# Changing a minibinder against a coagulation factor 5/8 type domain-containing protein

The target is a coagulation factor 5/8 type domain-containing protein from Actinomycetes.

Target sequence: MDQPIQVNRAGTVVLGLGYATLIPDNGVTALKVADVDGVRLAGFLIDAGPVNSATLLEVGPRGASTDHSANPTTVQDVFVRIGGAGAGKATTSMVINSRHTIVDHTWIWRADHGTGVGWDTNRADYGIVVNGDDVLATGLFVEHFNKYDVQWYGQRGRTIFFQNEKAYDAPNQAAIQNGSVKGYAAYKVGDAVTTHEGWGLGSYCYYNVNPSIVQHHGFSAPNTPGVKFHDLLVVSLGGQGQYERVINETGAPTSGTSTIPSTVVSYP

Starting minibinder: RIYSNVFDTPYGRIIQIFDDDGKRFLAYYFYDDDDDDYGYLSFRYRDDDDSYFVRLDRYRGRWYLRSLLRFR

Modelled complex:
């Protein structure tokens, strides 16, 4: 497809039958949703094309401010694949700008195997970016991005179950260096956020190209009473890379070849 | 070896299941109401070159396959 699909009418249903696949050409966005009530996106796959897309899926334009609490837009059983089936690149897979959007049962994946896979081959810096307020994510699976997998800047966000793996194919420590910080968090809550709550979030590393890589933390968030997490964990798979902390400066490191999770039951 | 974490949230119960390979997950929650158990299971696993992403819904005490995605 050489132009974005535009969903401009409230209550529009986009239902993929048999996982219909959207493949953007020439770096276009696959699908854009206007800041309207009650759109239902379900049951389809977005494969990144060989020309980098800045964004694959956009729910609401930047600056979207409409209150959708009575009839929020939903994104359910929608999947992103970057590489693996062929050449694919995308800077950011999904951007949620509309308030009250519900993201449920989504797998946002930079492929770790298959055709067209490599650190700079299927480059994808960011998984999902949430700018809208009051967004709910349930069963959020975001894996293998070159930088942040989740970036959350909206207020009153909630995540109920998050699964992550950091990219396996980082060539060295410098490739994941984030200023003075070793590595990019799997899930970052922005510094201006005052209210956020997460339950059951996990991140795994398997730096099998360079096992000496160290990830400082799996999760990053403002340390304030309104930003809360329940049952966080990080795991080093077979000692292939390590985490020093779970969230910010809190939590025990992973160590040796142990696959026992390092956990933080409650944060702060 | 198989590990699990079980905890309650305001939105239901979460069970995380994982093994020594750390590549298989099972997540679900139940939303209790007056009639029957409602909920879902959402998980991803890998078998050799294939990756699977699965959703089962629970409605009135029965499990229904809602979604099975296979990437090669």
């Amino acid at each position: 497809m050489d132009q974005p699909i535009q969903v401009n009418r409230a209550g529009t249903v986009v239902l993929g039958l048999g996982y219909a696949t959207l493949i953007p050409d020439n770096g276009v966005t696959a699908l854009k949703v206007a800041d309207v009530d009650g759109v239902r996106l379900a049951g389809f796959l977005i494969d990144a094309g060989p020309v980098n897309s800045a964004t694959l899926l956009e729910v609401g334009p930047r600056g979207a401010s409409t209150d959708h609490s009575a009839n929020p837009t939903t994104v359910q059983d929608v999947f992103v694949r970057i590489g693996g089936a062929g050449a694919g690149k995308a800077t950011t897979s999904m951007v949620i700008n509309s308030r009250h959007t519900i993201v449920d049962h989504t797998w946002i994946w930079r492929a770790d195997h298959g055709t067209g896979v490599g650190w700079d081959t299927n480059r994808a810096d960011y998984g999902i970016v949430v700018n809208g307020d009051d967004v709910l994510a349930t069963g959020l699976f975001v894996e293998h991005f070159n930088k942040y997998d989740v970036q959350w800047y909206g207020q009153r966000g909630r995540t109920i179950f998050f699964q992550n793996e950091k990219a396996y194919d980082a060539p060295n420590q410098a490739a994941i260096q984030n200023g003075s910080v070793k590595g990019y968090a799997a899930y970052k809550v922005g510094d201006a956020v005052t209210t956020h709550e997460g339950w059951g979030l996990g991140s795994y590393c398997y730096y099998n190209v360079n096992p000496s890589i160290v990830q400082h933390h799996g999760f990053s968030a403002p340390n304030t009473p309104g930003v809360k997490f329940h049952d966080l964990l990080v795991v080093s798979l077979g000692g292939q890379g390590q985490y020093e902390r779970v969230i910010n400066e809190t939590g025990a490191p992973t160590s040796g070849t142990s696959t026992i999770p390092s956990t933080v039951v409650s944060y702060p | 070896r198989i590990y699990s974490n079980v905890f309650d949230t305001p939105y239901g119960r979460i069970i995380q299941i994982f093994d020594d390979d750390g590549k298989r997950f099972l997540a679900y929650y139940f939303y209790d109401d007056d009639d029957d158990d409602y909920g879902y299971l959402s998980f991803r696993y890998r078998d050799d070159d294939d990756s699977y992403f699965v959703r089962l819904d629970r409605y009135r005490g029965r499990w229904y396959l809602r979604s099975l995605l296979r990437f090669r």

All structures and binding effects here are computed predictions, not experimental measurements.

## Tyr28Phe

Tyr28Phe, in the binder's third strand, is predicted to be neutral. The tyrosine makes no consistent contact with the target, while phenylalanine rests against the target's Ile160 and Phe161. Meanwhile, binder Ile14 loses touch with target Ile160 and Trp199, so the new packing may simply replace the old. The starting sequence remains the working design.

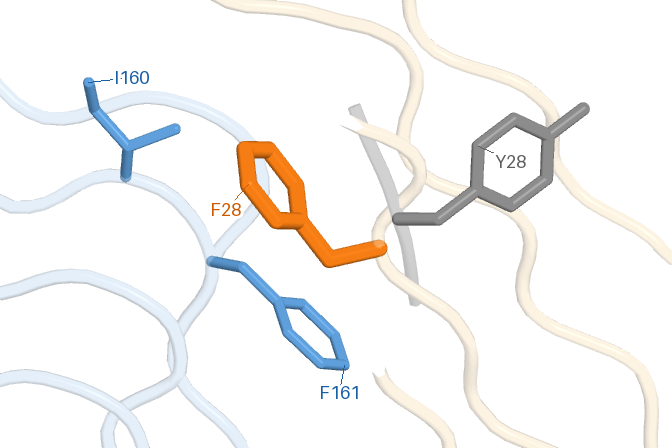
Tyr28Phe beside target Ile160 and Phe161, with the old side chain in gray, the new one in orange and target residues in blue. Here and below, any dashes link polar atoms that lie close in one sampled model; the text follows the consensus of the predictions, so the two can differ.

## Gln16Leu

With Gln16Leu, in the second strand, computed binding goes down sharply. Glutamine lies against the target's Phe161, and leucine might seem a natural partner for that ring. However, the variant has no reliable predicted placement on the target, so its contacts cannot explain the drop. Gln16 stays.

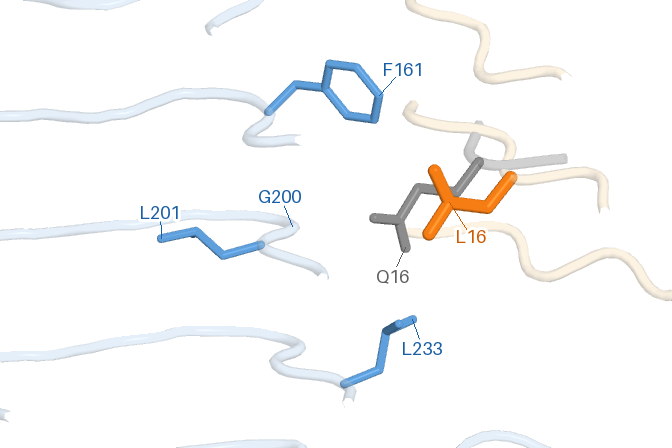
Gln16Leu with target Phe161, Gly200, Leu201 and Leu233.

## Asp49Asn

Computed binding holds steady with Asp49Asn. This loop residue hydrogen bonds to the target's His113 through the backbone, both before and after the change. A backbone bond need not depend on side-chain charge, which probably explains the tolerance. The working design keeps aspartate.

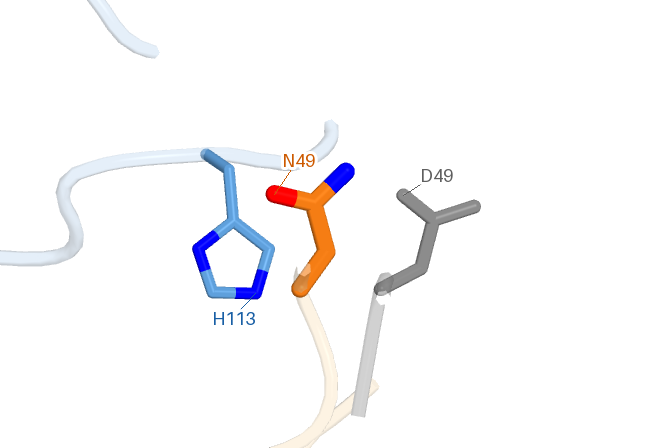
Asp49Asn next to target His113.

## Arg55Ser

Arg55Ser, in the fifth strand, is predicted to be neutral. Arginine forms a salt bridge with the target's Asp104 and leans on His105; serine keeps only the His105 contact. Either the bridge contributes little, or new packing by binder Phe30 against target Thr138 and Ile160 makes up for it. The change is not kept.

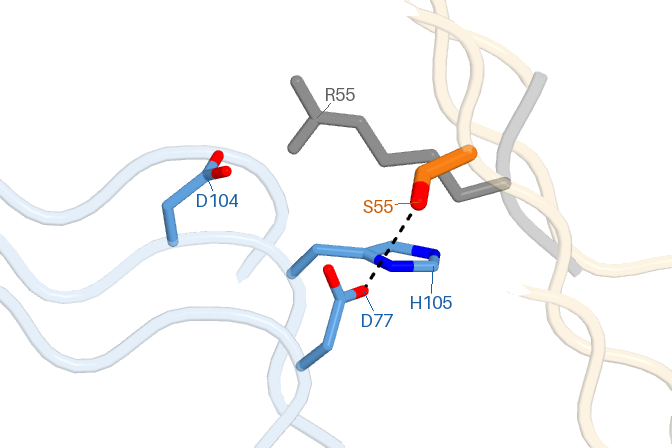
Arg55Ser with target Asp77, Asp104 and His105.

## Gln16Trp

Gln16Trp leaves computed binding about where it was. Tryptophan preserves glutamine's contact with the target's Phe161 and also reaches Gly200, Leu201 and Leu233, yet the wider coverage brings no clear gain. Since this large ring is tolerated, bulk alone is unlikely to explain the leucine result. Glutamine and tryptophan both offer a flat group that can donate a hydrogen bond, though the contacts do not show that this matters. Gln16 is retained.

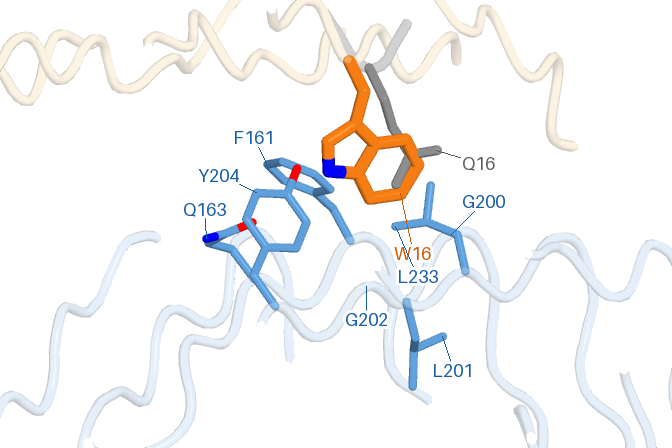
Gln16Trp among target Phe161, Gln163, Gly200, Leu201, Gly202, Tyr204 and Leu233.

## Pro10Leu

Pro10Leu is predicted to be deleterious. Proline sits in the loop between the binder's first two strands and touches the target's Trp199, as do its neighbors Thr9 and Tyr11. The leucine variant's position on the target is uncertain, so any reason is tentative, but proline's rigid ring may hold the loop in a shape that fits the tryptophan. Proline stays.

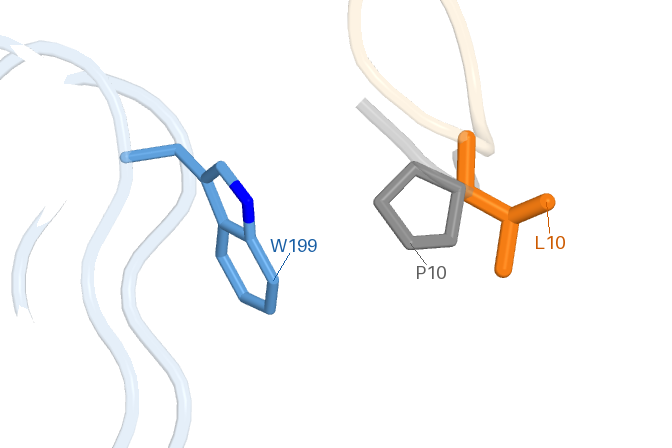
Pro10Leu near target Trp199, with the variant laid onto the earlier design's pose.

## Ile14Val

The predicted effect of Ile14Val, in the second strand, is neutral. Isoleucine touches the target's Ile160, Phe161 and Trp199, whereas the shorter valine only grazes Ile160. Full reach into this patch seems dispensable, at least when the replacement is still nonpolar and beta-branched, a shape that suits strands. The working design is unchanged.

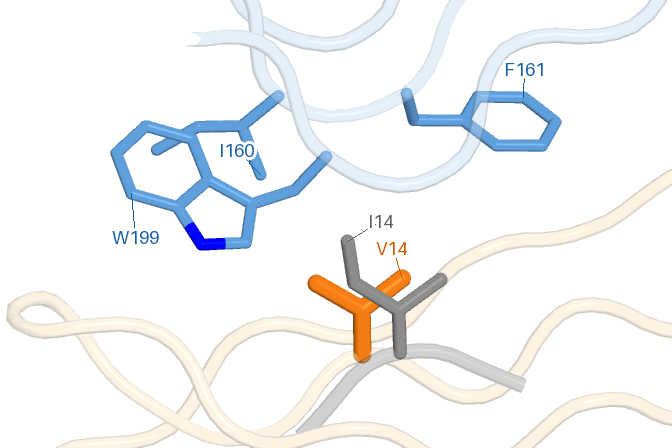
Ile14Val facing target Ile160, Phe161 and Trp199.

## Arg44Met

With Arg44Met, in the fourth strand, computed binding goes up sharply. Arginine lies against the target's Trp107 and Phe141 and forms salt bridges with Glu143 and Glu165. Methionine keeps the Phe141 contact and adds Gln163, while binder Arg46 takes over both glutamates. Binder Tyr28 also settles against target Ile160.

A plausible reading is that a flexible, nonpolar side chain suits the aromatic surface of Phe141 better than a charged one, and that giving up the salt bridges costs little because a neighbor can supply them. This variant becomes the working design.

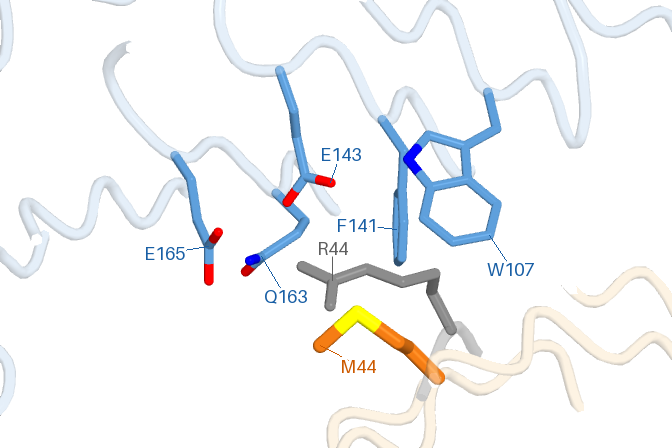
Arg44Met with target Trp107, Phe141, Glu143, Gln163 and Glu165.

## Arg24Leu

Arg24Leu, in the third strand, is predicted to be strongly deleterious. In the current working design, Arg24 pairs with the target's Glu165 and lies against Tyr204. Leucine makes no lasting contact with the target, and binder Met44 loses its contact with target Gln163. The position appears to need arginine's reach, its charge or both, so Arg24 stays.

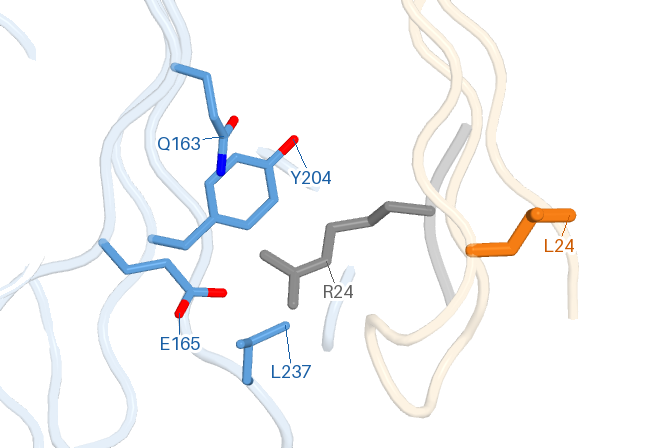
Arg24Leu with target Gln163, Glu165, Tyr204 and Leu237.

## Ile14Gln

Computed binding goes down steeply with Ile14Gln. Isoleucine now touches only the target's Phe161, and glutamine keeps that contact while adding Gly200, so lost packing at this position is not the explanation. A polar amide may be costly beside a nonpolar patch, or may support the strand less well. Either idea fits the tolerance of valine, although that was tried before Arg44Met. The change is dropped.

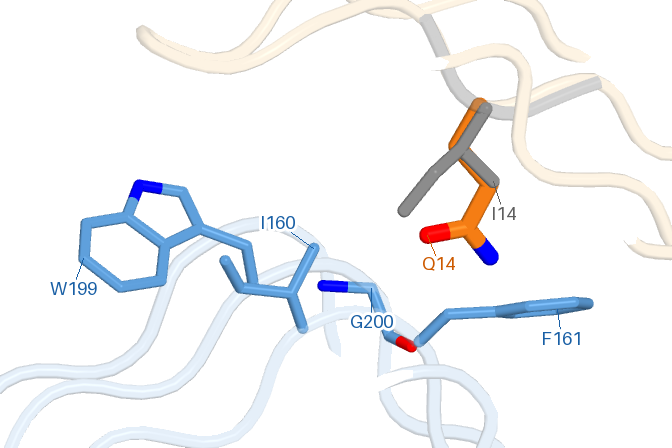
Ile14Gln near target Ile160, Phe161, Trp199 and Gly200.

## Ser42Gln

Ser42Gln, in the fourth strand, is predicted to be beneficial. Serine hydrogen bonds to the target's His105. Glutamine keeps that bond, adds one to Asp104 and also lies against the histidine. Its greater length, with an amide that can both donate and accept hydrogen bonds, likely suits this polar stretch of the target. Gln42 joins Met44 in the working design.

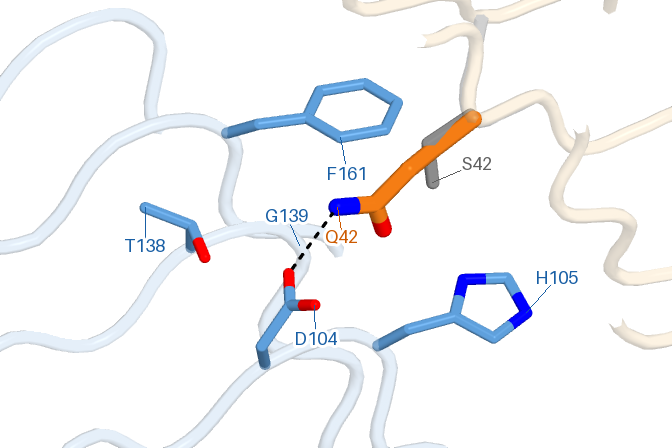
Ser42Gln with target Asp104, His105, Thr138, Gly139 and Phe161.

## Leu69Lys

Computed binding goes up with Leu69Lys, in the sixth strand. In the working design, leucine touches the target's Phe79; lysine touches both Phe79 and Tyr19. Its long hydrocarbon stem can lie along aromatic rings while the charged tip stays in water, which may account for the gain.

Contacts shift elsewhere too, so the cause may not be purely local. Binder Leu26 meets target Phe141 and binder Phe18 meets target Thr259, while binder Gln42 loses its hydrogen bond to target His105. Lys69 is carried forward.

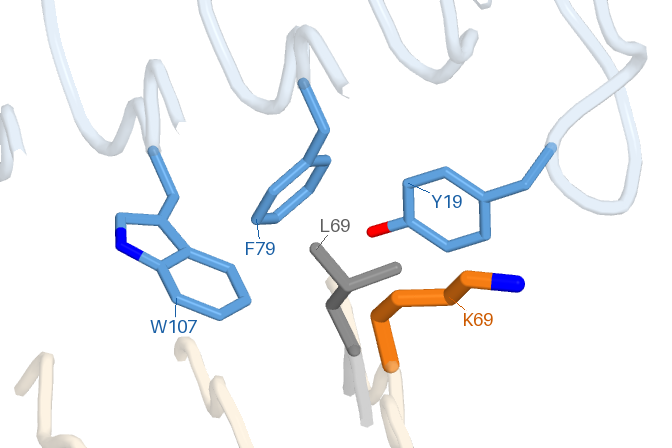
Leu69Lys beside target Tyr19, Phe79 and Trp107.

## Leu68Met

Leu68Met, one position earlier in the same strand, is predicted to be neutral. Both side chains only brush the target's Tyr19. Adjacent strand residues point in opposite directions, so this one probably faces largely away from the surface that binder Lys69 meets. The working design keeps leucine.

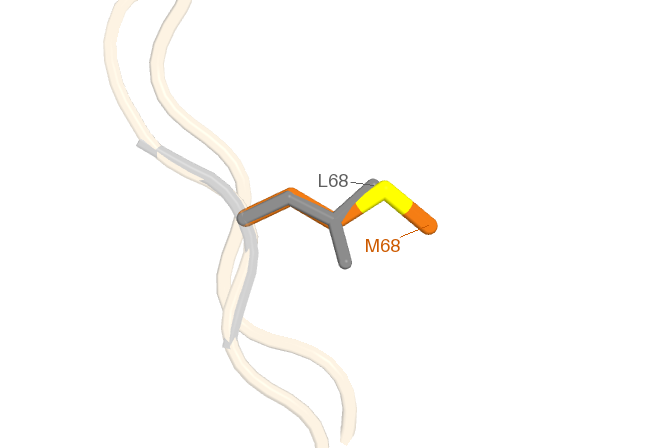
Leu68Met, with no target residue close enough to be drawn.

## Arg24Met

With Arg24Met, computed binding goes down a long way. The change removes the arginine that engages the target's Glu165 and Tyr204, and no dependable pose emerges to show what methionine does instead. Methionine is long and flexible, yet it suffers as leucine did, suggesting that the positive charge matters. Arg24 is retained.

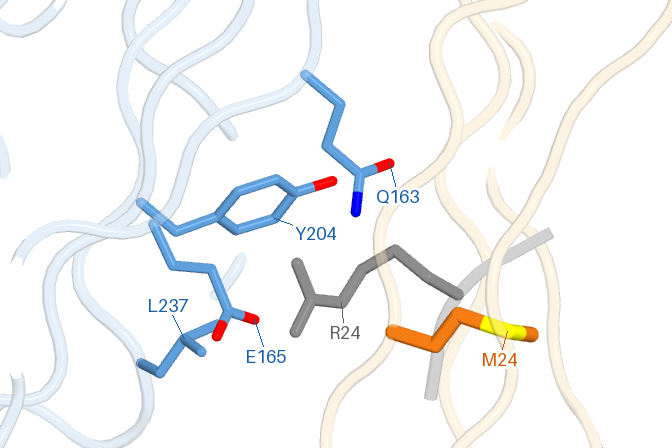
Arg24Met with target Gln163, Glu165, Tyr204 and Leu237.

## Tyr28Leu

Tyr28Leu is predicted to be highly deleterious. Tyrosine by now rests on the target's Thr138, Ile160 and Phe161, while leucine scarcely reaches Phe161. The wider interface also shifts: binder Arg24 loses its salt bridge with target Glu165, and binder Tyr11 loses its hydrogen bond to target Arg158. Phenylalanine was tolerated in the starting design, so the aromatic ring probably matters more than the hydroxyl. Tyr28 stays.

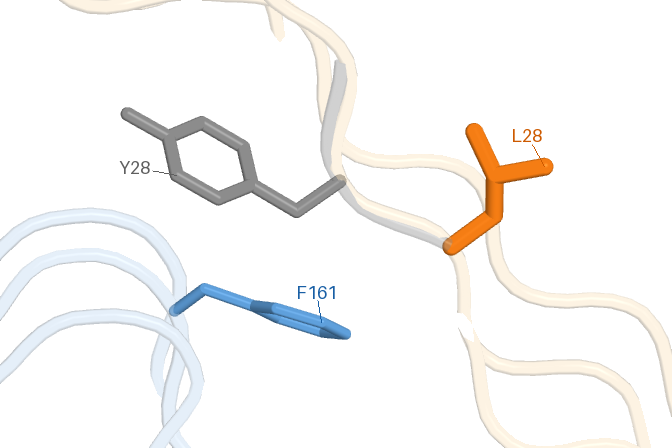
Tyr28Leu near target Phe161, with the old binder laid onto the new pose.

## The final design

The best design overall carries Ser42Gln, Arg44Met and Leu69Lys. Its computed binding is far above that of the starting sequence, and its interface is predicted with confidence.

Final sequence: RIYSNVFDTPYGRIIQIFDDDGKRFLAYYFYDDDDDDYGYLQFMYRDDDDSYFVRLDRYRGRWYLRSLKRFR

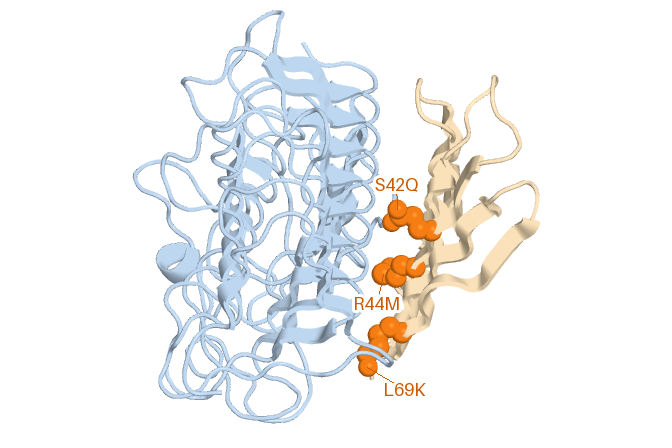
The final complex, with the target in pale blue, the binder in pale orange and the side chains that differ from the start as orange spheres.

## What this target wants from a binder

The predictions favor covering the target's nonpolar and aromatic surface with well-matched side chains. On the binder, that means methionine at 44 against target Phe141, an aromatic ring at 28 over target Ile160 and Phe161, and a nonpolar, beta-branched residue at 14 nearby. Binder Pro10 is preferred beside target Trp199, and Lys69 along target Tyr19 and Phe79. Binder Phe53 and Phe71 also cover target Phe79 and Trp107, though neither was varied.

Polar groups are favored in specific places. Binder Arg24 and Arg46 meet the target's Glu165, with Arg46 also reaching Glu143, and binder Gln42 hydrogen bonds to target Asp104. Binder positions 49, 55 and 68 each tolerate the replacement tried.

The predictions argue against nonpolar replacements for binder Arg24, glutamine at 14, and leucine at 10, 16 or 28. They also caution against judging a side chain by its contacts alone: tryptophan at 16 touches more of the target with no clear gain, while methionine at 44 gives up salt bridges and brings a large rise in computed binding.